# Editing a minibinder against a Bacteroidota 4'-phosphopantetheinyl transferase domain

The surface this binder covers is built mostly from beta strands, where hydrophobic side chains lie among serines and a few charged groups. It belongs to a 4'-phosphopantetheinyl transferase domain-containing protein from Bacteroidota, and the sequence shown may be just one domain of that protein.

Target sequence: MYNLIETIVAISKIQPELLKHQESEIFTDLELKQNESKNKIKSLGARYLIKRSILDFLEQDNYHEIEILNDKQGKPEIFIKGKSKESMEIRAIKNTQISISHSKNYVATLVTIE

Starting minibinder, 88 residues: MVELDGNIVTVTIRDEDDPDRTILFKIDLDKVENNGQEVSSEKDVDIFINAVQVGDILIVKGYAIDDDGVIYEFTLEIVGTTITLIRR

Computed backbone of the complex, before any changes:
């Protein structure tokens, strides 16, 4: 059994939401360092959407409890700590997986929670 | 409409009001990663595929966006050769 969270959002709608925050409020230093490319708004936007999806599901509000980092092959991996991890343990959530794609104008994210 | 031929899954989405607006997705299951990937392109890409593996189930989400900004989408659960279309 799993929960599926499917999101597609125009980049024009993501950018204002990101500008409402300082980047350090949402992202760790490592996340910012890994996402410095010309596709910065798309990759950080995707990570923002994933963080919102998971935090809303867990009824938590601390973005730094979720960290999304690229492995050696460039695949995003998710790490959860703090009260968000405790919420997962209380609900017997064993695993969460993510997938990201984006184009010039859109970002699409997929989150599974099992 | 979903069809499997070898390792290729074809998903056909048809606009009921305009049969010339048929969207066809061809998905090579050998090329779909079982834990998602971040895809970036220097060109505008109107078709998106996301996939994750949950146990024995490969979940595939596809989007297509036409010139009018209309979004066509599908979600599949794939277990071995069994494909289930989940409409969301």
């Amino acid at each position: 059994m799993y929960n599926l969270i499917e999101t597609i959002v125009a980049i024009s709608k993501i950018q204002p939401e990101l500008l409402k925050h300082q980047e350090s409020e949402i992202f760790t230093d490592l996340e910012l360092k890994q996402n410095e490319s010309k596709n910065k708004i798309k990759s950080l936007g995707a990570r923002y959407l994933i963080k919102r999806s998971i935090l809303d599901f867990l009824e938590q509000d601390n973005y730094h409890e979720i960290e999304i980092l690229n492995d050696k092959q460039g695949k995003p991996e998710i790490f959860i700590k703090g009260k968000s991890k405790e919420s997962m343990e209380i609900r017997a959530i064993k695993n969460t997986q993510i997938s990201i794609s984006h184009s010039k104008n859109y970002v699409a994210t997929l989150v599974t929670i099992e | 409409m979903v069809e499997l031929d070898g390792n290729i899954v074809t998903v056909t989405i048809r606009d009921e009001d305009d049969p010339d607006r048929t969207i066809l997705f061809k998905i090579d299951l050998d090329k779909v990663e079982n834990n998602g990937q971040e895809v970036s392109s220097e060109k505008d890409v109107d078709i998106f595929i996301n996939a994750v593996q949950v146990g024995d189930i490969l979940i595939v989400k596809g989007y297509a966006i036409d010139d009018d900004g209309v979004i066509y989408e599908f979600t599949l659960e794939i277990v071995g050769t069994t494909i289930t279309l989940i409409r969301r």

Every structure and outcome here reflects a prediction of the interface, not a laboratory measurement. Each variant is made from the best design so far, called the parent sequence, and compared with it.

## Q37L, N50T and I65L

Is predicted binding worse or better with Q37L, N50T and I65L? Worse, so the edits are dropped.

In the binder's fifth strand, Asn50 hydrogen bonds to the target's Ser99 and Ser101 and to its backbone at Ser101 and Ala108. The shorter, branched threonine fits against the same patch but makes none of these bonds. Binder loop position 37 has no steady contact before or after, and Leu65 keeps the contacts of Ile65. The lost bonds are the likeliest cause, though the three edits are not separated here.

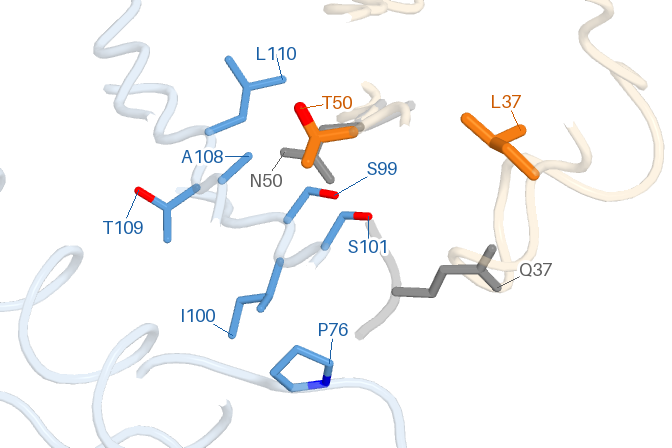
N50T and Q37L, with old side chains in gray, new ones in orange and target residues, including Ser99, Ser101 and Ala108, in blue. The close-ups each come from a single predicted structure, whose polar contacts are dashed; only those that persist from model to model count as bonds in the text.

## N35D and I65V

Would the binder bind better or worse after N35D and I65V? Neither; it is predicted to be similar, and the parent sequence stays.

The binder's loop residue Asn35 only grazes target Lys75, and aspartate finds no steady partner despite its complementary charge. In the sixth strand, the smaller Val65 keeps contact with target Tyr106 but no longer reaches Ile8, a loss that appears tolerable.

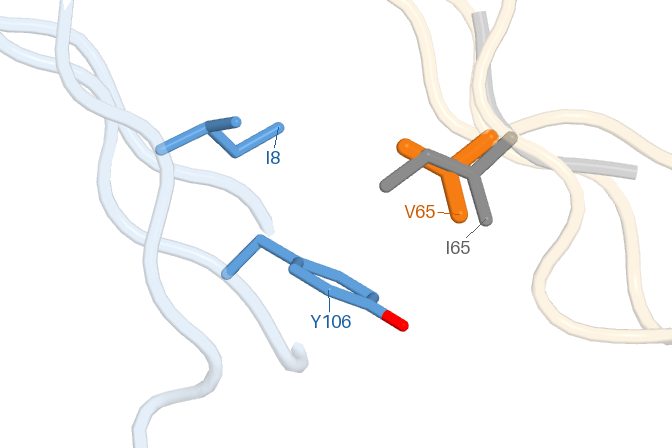
I65V beside the target's Ile8 and Tyr106.

## I65L

Does I65L alone make binding tighter, looser or the same? About the same, by prediction, and it is not kept.

Leucine lies against the target's Ile8 and Tyr106 as isoleucine does, although binder Gln53 loses its backbone hydrogen bond to target Gln97. This neutral result strengthens the suspicion that N50T causes the first variant's setback.

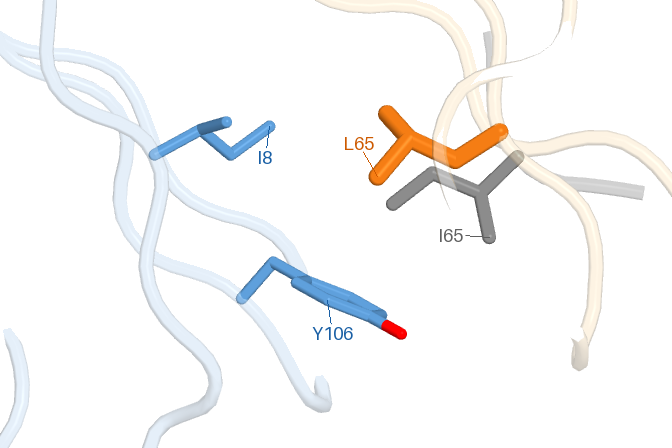
I65L with target residues Ile8 and Tyr106.

## I86V

Is it fair to call the I86V variant a better binder than the parent sequence? No, the two are modelled as about equal, and Ile86 stays.

From the binder's eighth strand, Ile86 just brushes target Tyr2, while valine makes no lasting contact. The hydrogen bond from binder Thr75 to target Glu6 also disappears. Neither interaction seems to bear much load.

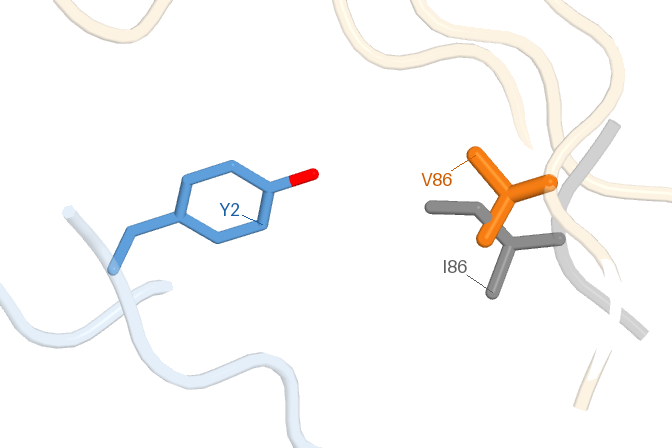
I86V near the target's Tyr2.

## V52K

If the binder differed only by V52K, how would its affinity compare? Predicted affinity is roughly unchanged, and the edit is left behind.

Val52, in the binder's fifth strand, rests on the target's Gln97, Ile98, Leu110 and Thr112. Lysine trades Leu110 for Ser99 and brings its charge near target Lys75. The binder also loses hydrogen bonds from Ala51 and Thr75, and its Lys61 leaves target Leu110. These contacts suggest a penalty, so they do not explain the even result.

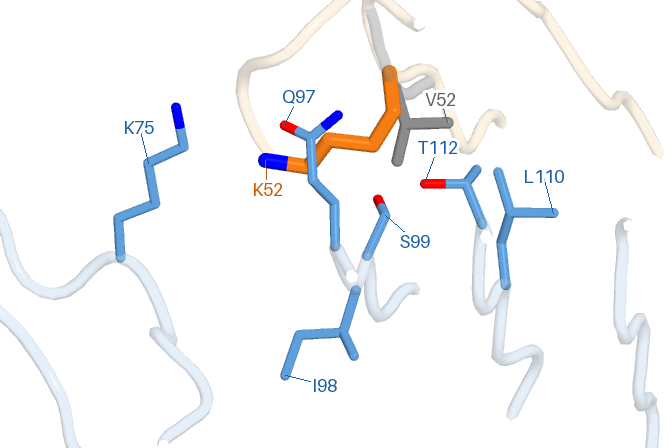
V52K among target residues including Lys75, Gln97, Ile98 and Thr112.

## A51E, Y63S and R88E

Are A51E, Y63S and R88E together expected to enhance or reduce affinity? They are expected to reduce it greatly, and all are discarded.

In the parent sequence, the backbone of Ala51 bonds to target Ser99, Tyr63 in the sixth strand covers target Ile8 and Ala108, and the terminal Arg88 skims target Glu6. The variant cannot be placed reliably on the target. Removing the aromatic ring could uncover a hydrophobic patch, and a glutamate near Glu6 could be repelled, but no single edit can be blamed.

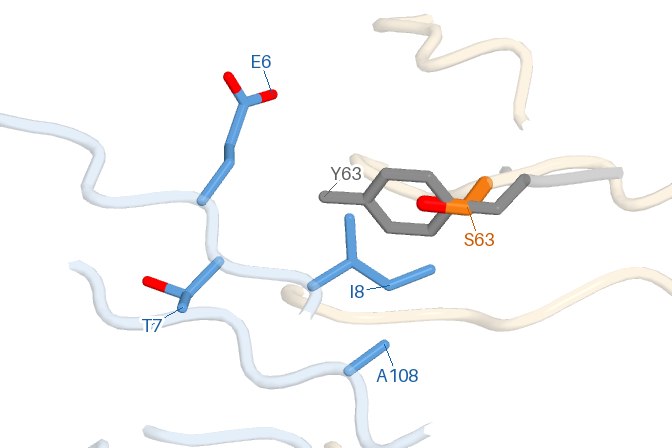
Y63S, with the variant laid onto the earlier design's pose, near target Glu6, Thr7, Ile8 and Ala108.

## N50K

Is binding worse or better with N50K? It is predicted to be worse, so Asn50 remains.

With lysine here, the binder has no dependable docked position. Asparagine's compact amide can both donate and accept hydrogen bonds around the target's Ser99 and Ser101, whereas lysine is long, charged and only donates. Taken with the threonine variant, this suggests a site that needs the amide's particular reach and geometry.

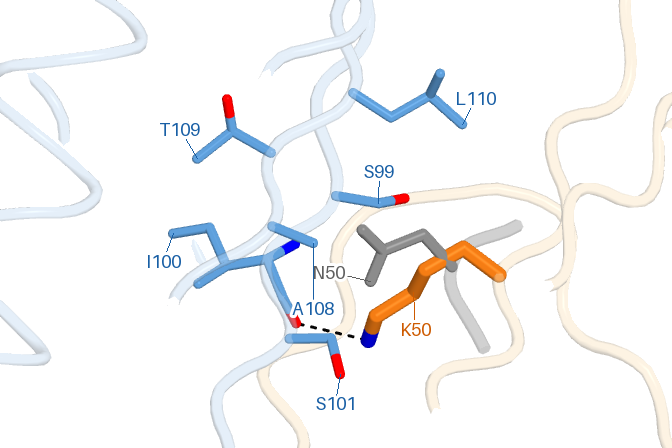
N50K with target residues including Ser99, Ser101, Ala108 and Leu110.

## Q37R

Would the binder bind better or worse after Q37R? Better, according to the prediction, and this variant becomes the parent sequence.

The binder's Gln37 sits in a loop with no consistent target contact, and arginine just reaches target Ile100 and Ser101. Its length may help the loop approach the target, but such faint contacts hardly explain the gain.

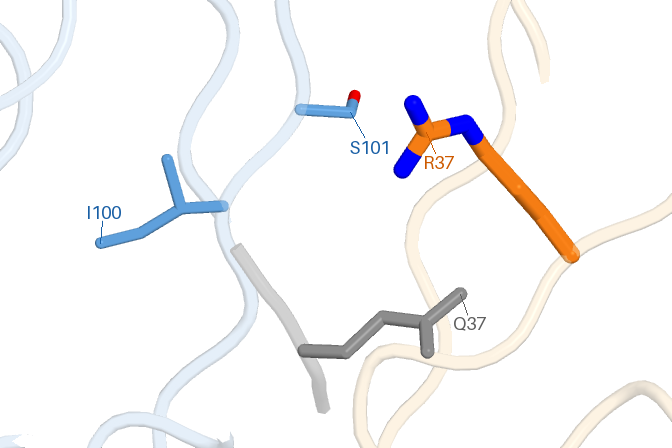
Q37R, with the old binder laid onto the new pose, near target Ile100 and Ser101.

## R37M

What is the verdict on R37M: tighter, looser or the same? Computed binding is about the same, so Arg37 carries forward.

Methionine gives up the light touch on target Ile100 and Ser101. Binder Phe48 also leaves target His102, and binder Glu73 nears the like charge of target Glu6. Since an uncharged side chain does about as well, arginine's advantage over glutamine probably does not depend on charge.

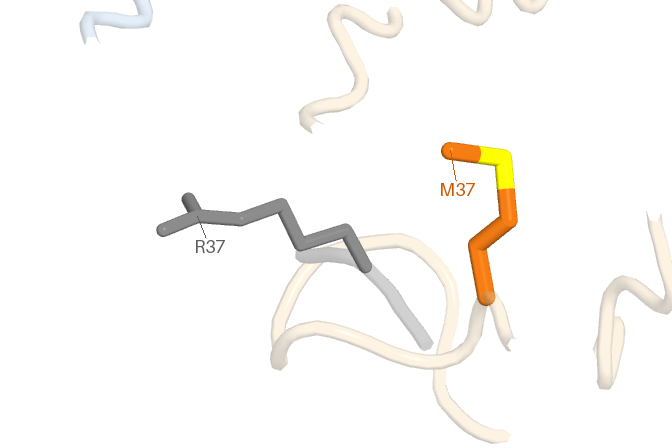
R37M, with the old binder laid onto the new pose and no target residue close enough to draw.

## F48Y and V54I

Does the variant with F48Y and V54I outdo the parent sequence? Yes, it is predicted to bind better, and both edits are adopted.

Both lie in the binder's fifth strand. Tyr48 retains phenylalanine's contacts with the target's Ile8, Ser101, His102, Ser103, Tyr106 and Ala108, and its hydroxyl adds a hydrogen bond to the Tyr106 backbone. Ile54 keeps target Tyr2 and Thr112 and also reaches Glu114. Some packing is lost elsewhere, and either edit could account for the net gain.

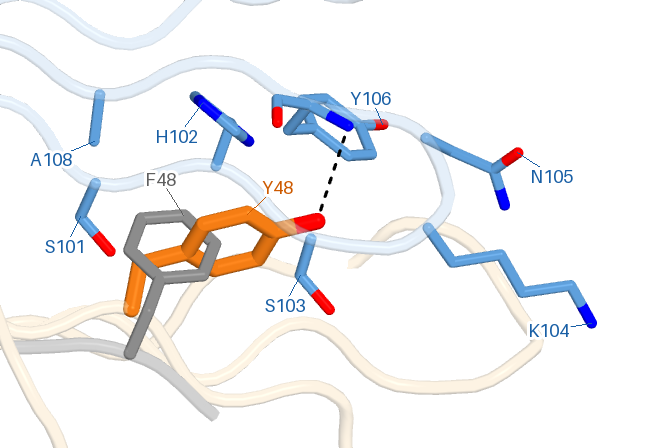
F48Y beside target residues including His102, Ser103, Tyr106 and Ala108.

## N35Q, Q53H and I86L

How would affinity compare in a version carrying N35Q, Q53H and I86L? It is expected to be comparable, and none of the edits is retained.

Binder position 35 loses a glancing contact with target Ser101, and position 86 stays at the fringe of target Tyr2 and Leu4. In the fifth strand, His53 lacks the backbone hydrogen bond that Gln53 makes to target Gln97. As with I65L, that bond seems dispensable.

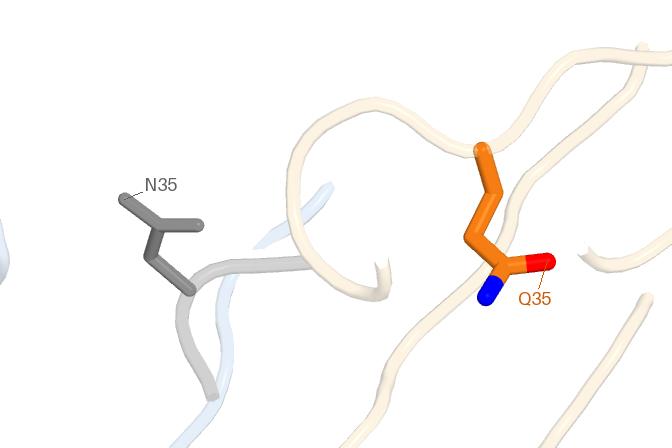
N35Q, with the old binder laid onto the new pose and no target residue near enough to show.

## Q53S, Y63M and I65W

Should Q53S, Y63M and I65W raise or lower affinity? They are predicted to lower it sharply, and the parent sequence stands.

On the binder, Ser53 loses the backbone bond to target Gln97, and Met63 keeps target Ile8 but misses Ala108. The bulky Trp65 lies on target Ile8 and Tyr106, while binder Tyr48 loses both its packing and its hydrogen bond with Tyr106. Crowding by tryptophan and loss of the ring at 63 are both plausible causes.

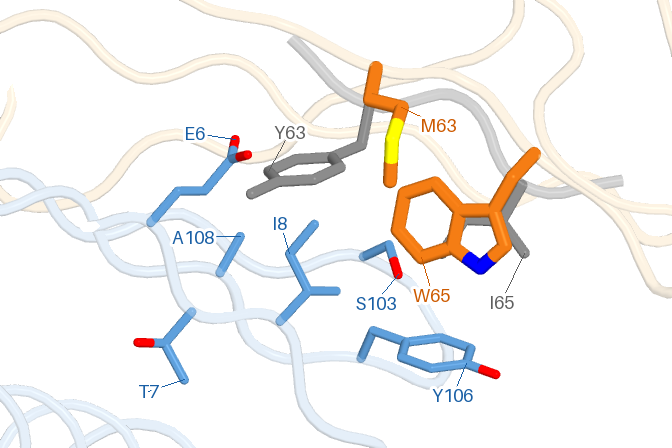
Y63M and I65W with target residues including Ile8, Tyr106 and Ala108.

## Y63K

Is binding worse or better with Y63K alone? Far worse, in the prediction, so Tyr63 stays.

Tyrosine lays a broad ring over the target's Ile8 and Ala108, and with lysine no trustworthy arrangement of the complex emerges. A flexible, charged chain is probably a poor cover for that nonpolar patch. All three variants that remove this ring fare much worse, and this one isolates the position.

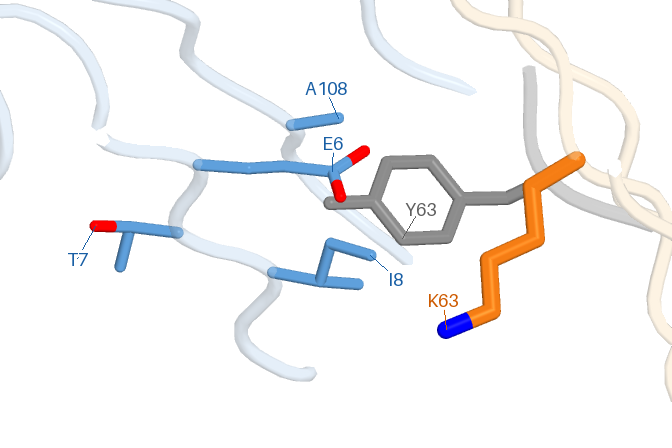
Y63K near the target's Glu6, Thr7, Ile8 and Ala108.

## Y48F

Would the binder do better or worse after Y48F? Modelled binding is worse, and Tyr48 is kept.

Phenylalanine touches the same target residues but cannot hydrogen bond to the backbone of target Tyr106. Because the binder's Ile54 is still present, this reversal indicates that the hydroxyl contributes to the earlier paired gain.

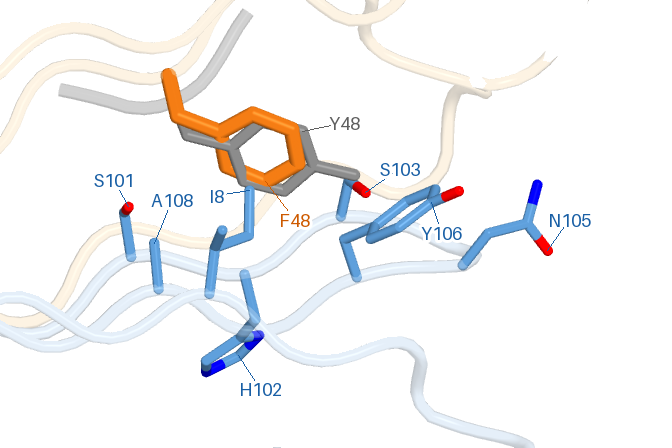
Y48F with target residues including Ile8, His102, Ser103 and Tyr106.

## N34P

Is binding tighter, looser or the same with N34P? Tighter, as computed, and the variant becomes the parent sequence.

The binder's loop residue Asn34 lightly meets target Ser99 and Ile100. Proline has no steady contact, but the binder shifts and its neighbors engage: Asn35 hydrogen bonds to target Gln97, Arg37 leans on target Gln73, and Glu38 forms a salt bridge with target Arg47. Proline restricts the backbone and may favor a loop shape that presents these residues. Binder Tyr48 loses target Ile8 and its bond to Tyr106, so that bond is apparently not needed in every pose.

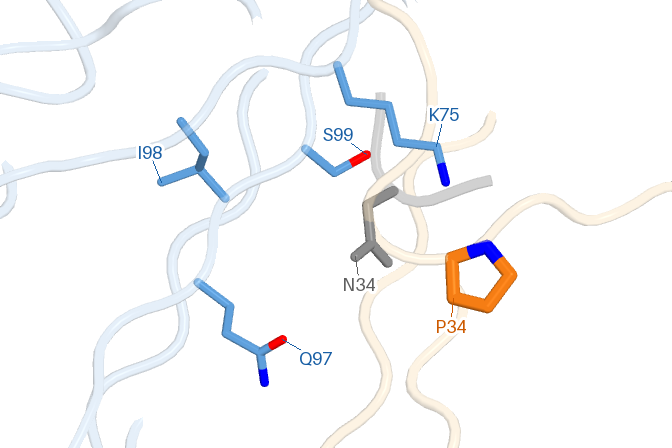
N34P near target Lys75, Gln97, Ile98 and Ser99.

## I54V, K61S and R88Q

Is the variant with I54V, K61S and R88Q a better binder than the parent sequence? Yes, it is predicted to be, and all three edits are kept.

In the binder's sixth strand, Ser61 replaces lysine's salt bridge to target Glu6 with a hydrogen bond and still touches Leu110. The restored Val54 meets target Glu114 as well as Tyr2 and Thr112, while position 88 remains without a steady partner. Binder Tyr48 gains target Ile8 and Ala108, and binder Asn50 adds a bond to the backbone of target Ile100. Smaller side chains may let the surfaces settle together, though the credit cannot be divided.

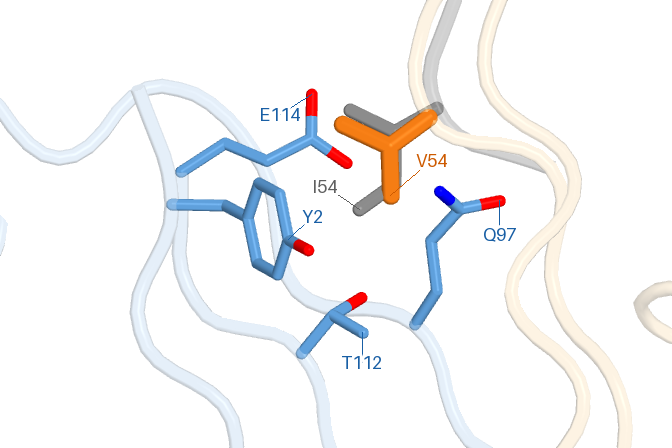
I54V with the target's Tyr2, Gln97, Thr112 and Glu114.

## What this target wants from a binder

The best design carries N34P, Q37R, F48Y, K61S and R88Q. Its interface is confidently modelled, and it is predicted to bind far better than the start.

Final sequence: MVELDGNIVTVTIRDEDDPDRTILFKIDLDKVEPNGREVSSEKDVDIYINAVQVGDILIVSGYAIDDDGVIYEFTLEIVGTTITLIRQ

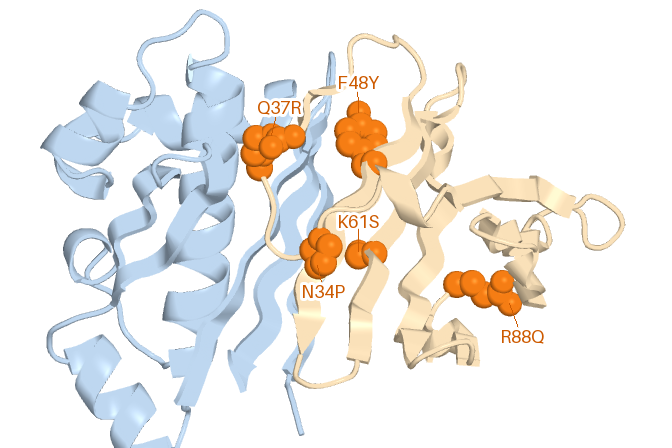
The whole final complex, with the target in pale blue, the binder in pale orange and side chains that differ from the start as orange spheres.

The predictions favor an interface carried by three binder positions: an aromatic ring at 63 over target Ile8 and Ala108, asparagine at 50 bonding to target Ser99 and Ser101, and tyrosine at 48, which ends up hydrogen bonded to target Ser103.

They also favor proline at binder position 34 and arginine or methionine over glutamine at 37. In the final pose, the nearby binder residues Val39 and Ser41 pair backbone to backbone with the target's Ile100 to His102 stretch, and binder Glu38 meets target Arg47. Target Glu6 takes polar partners, with hydrogen bonds from binder Ser61 and Thr75 and a salt bridge from binder Arg87.

Modest aliphatic side chains suit binder positions 54 and 65, while 52, 53 and 86 tolerate some change. The predictions argue against replacing the ring at 63, exchanging Asn50 for lysine or probably threonine, and removing the hydroxyl at 48. Less certainly, they also discourage a residue as bulky as tryptophan at 65.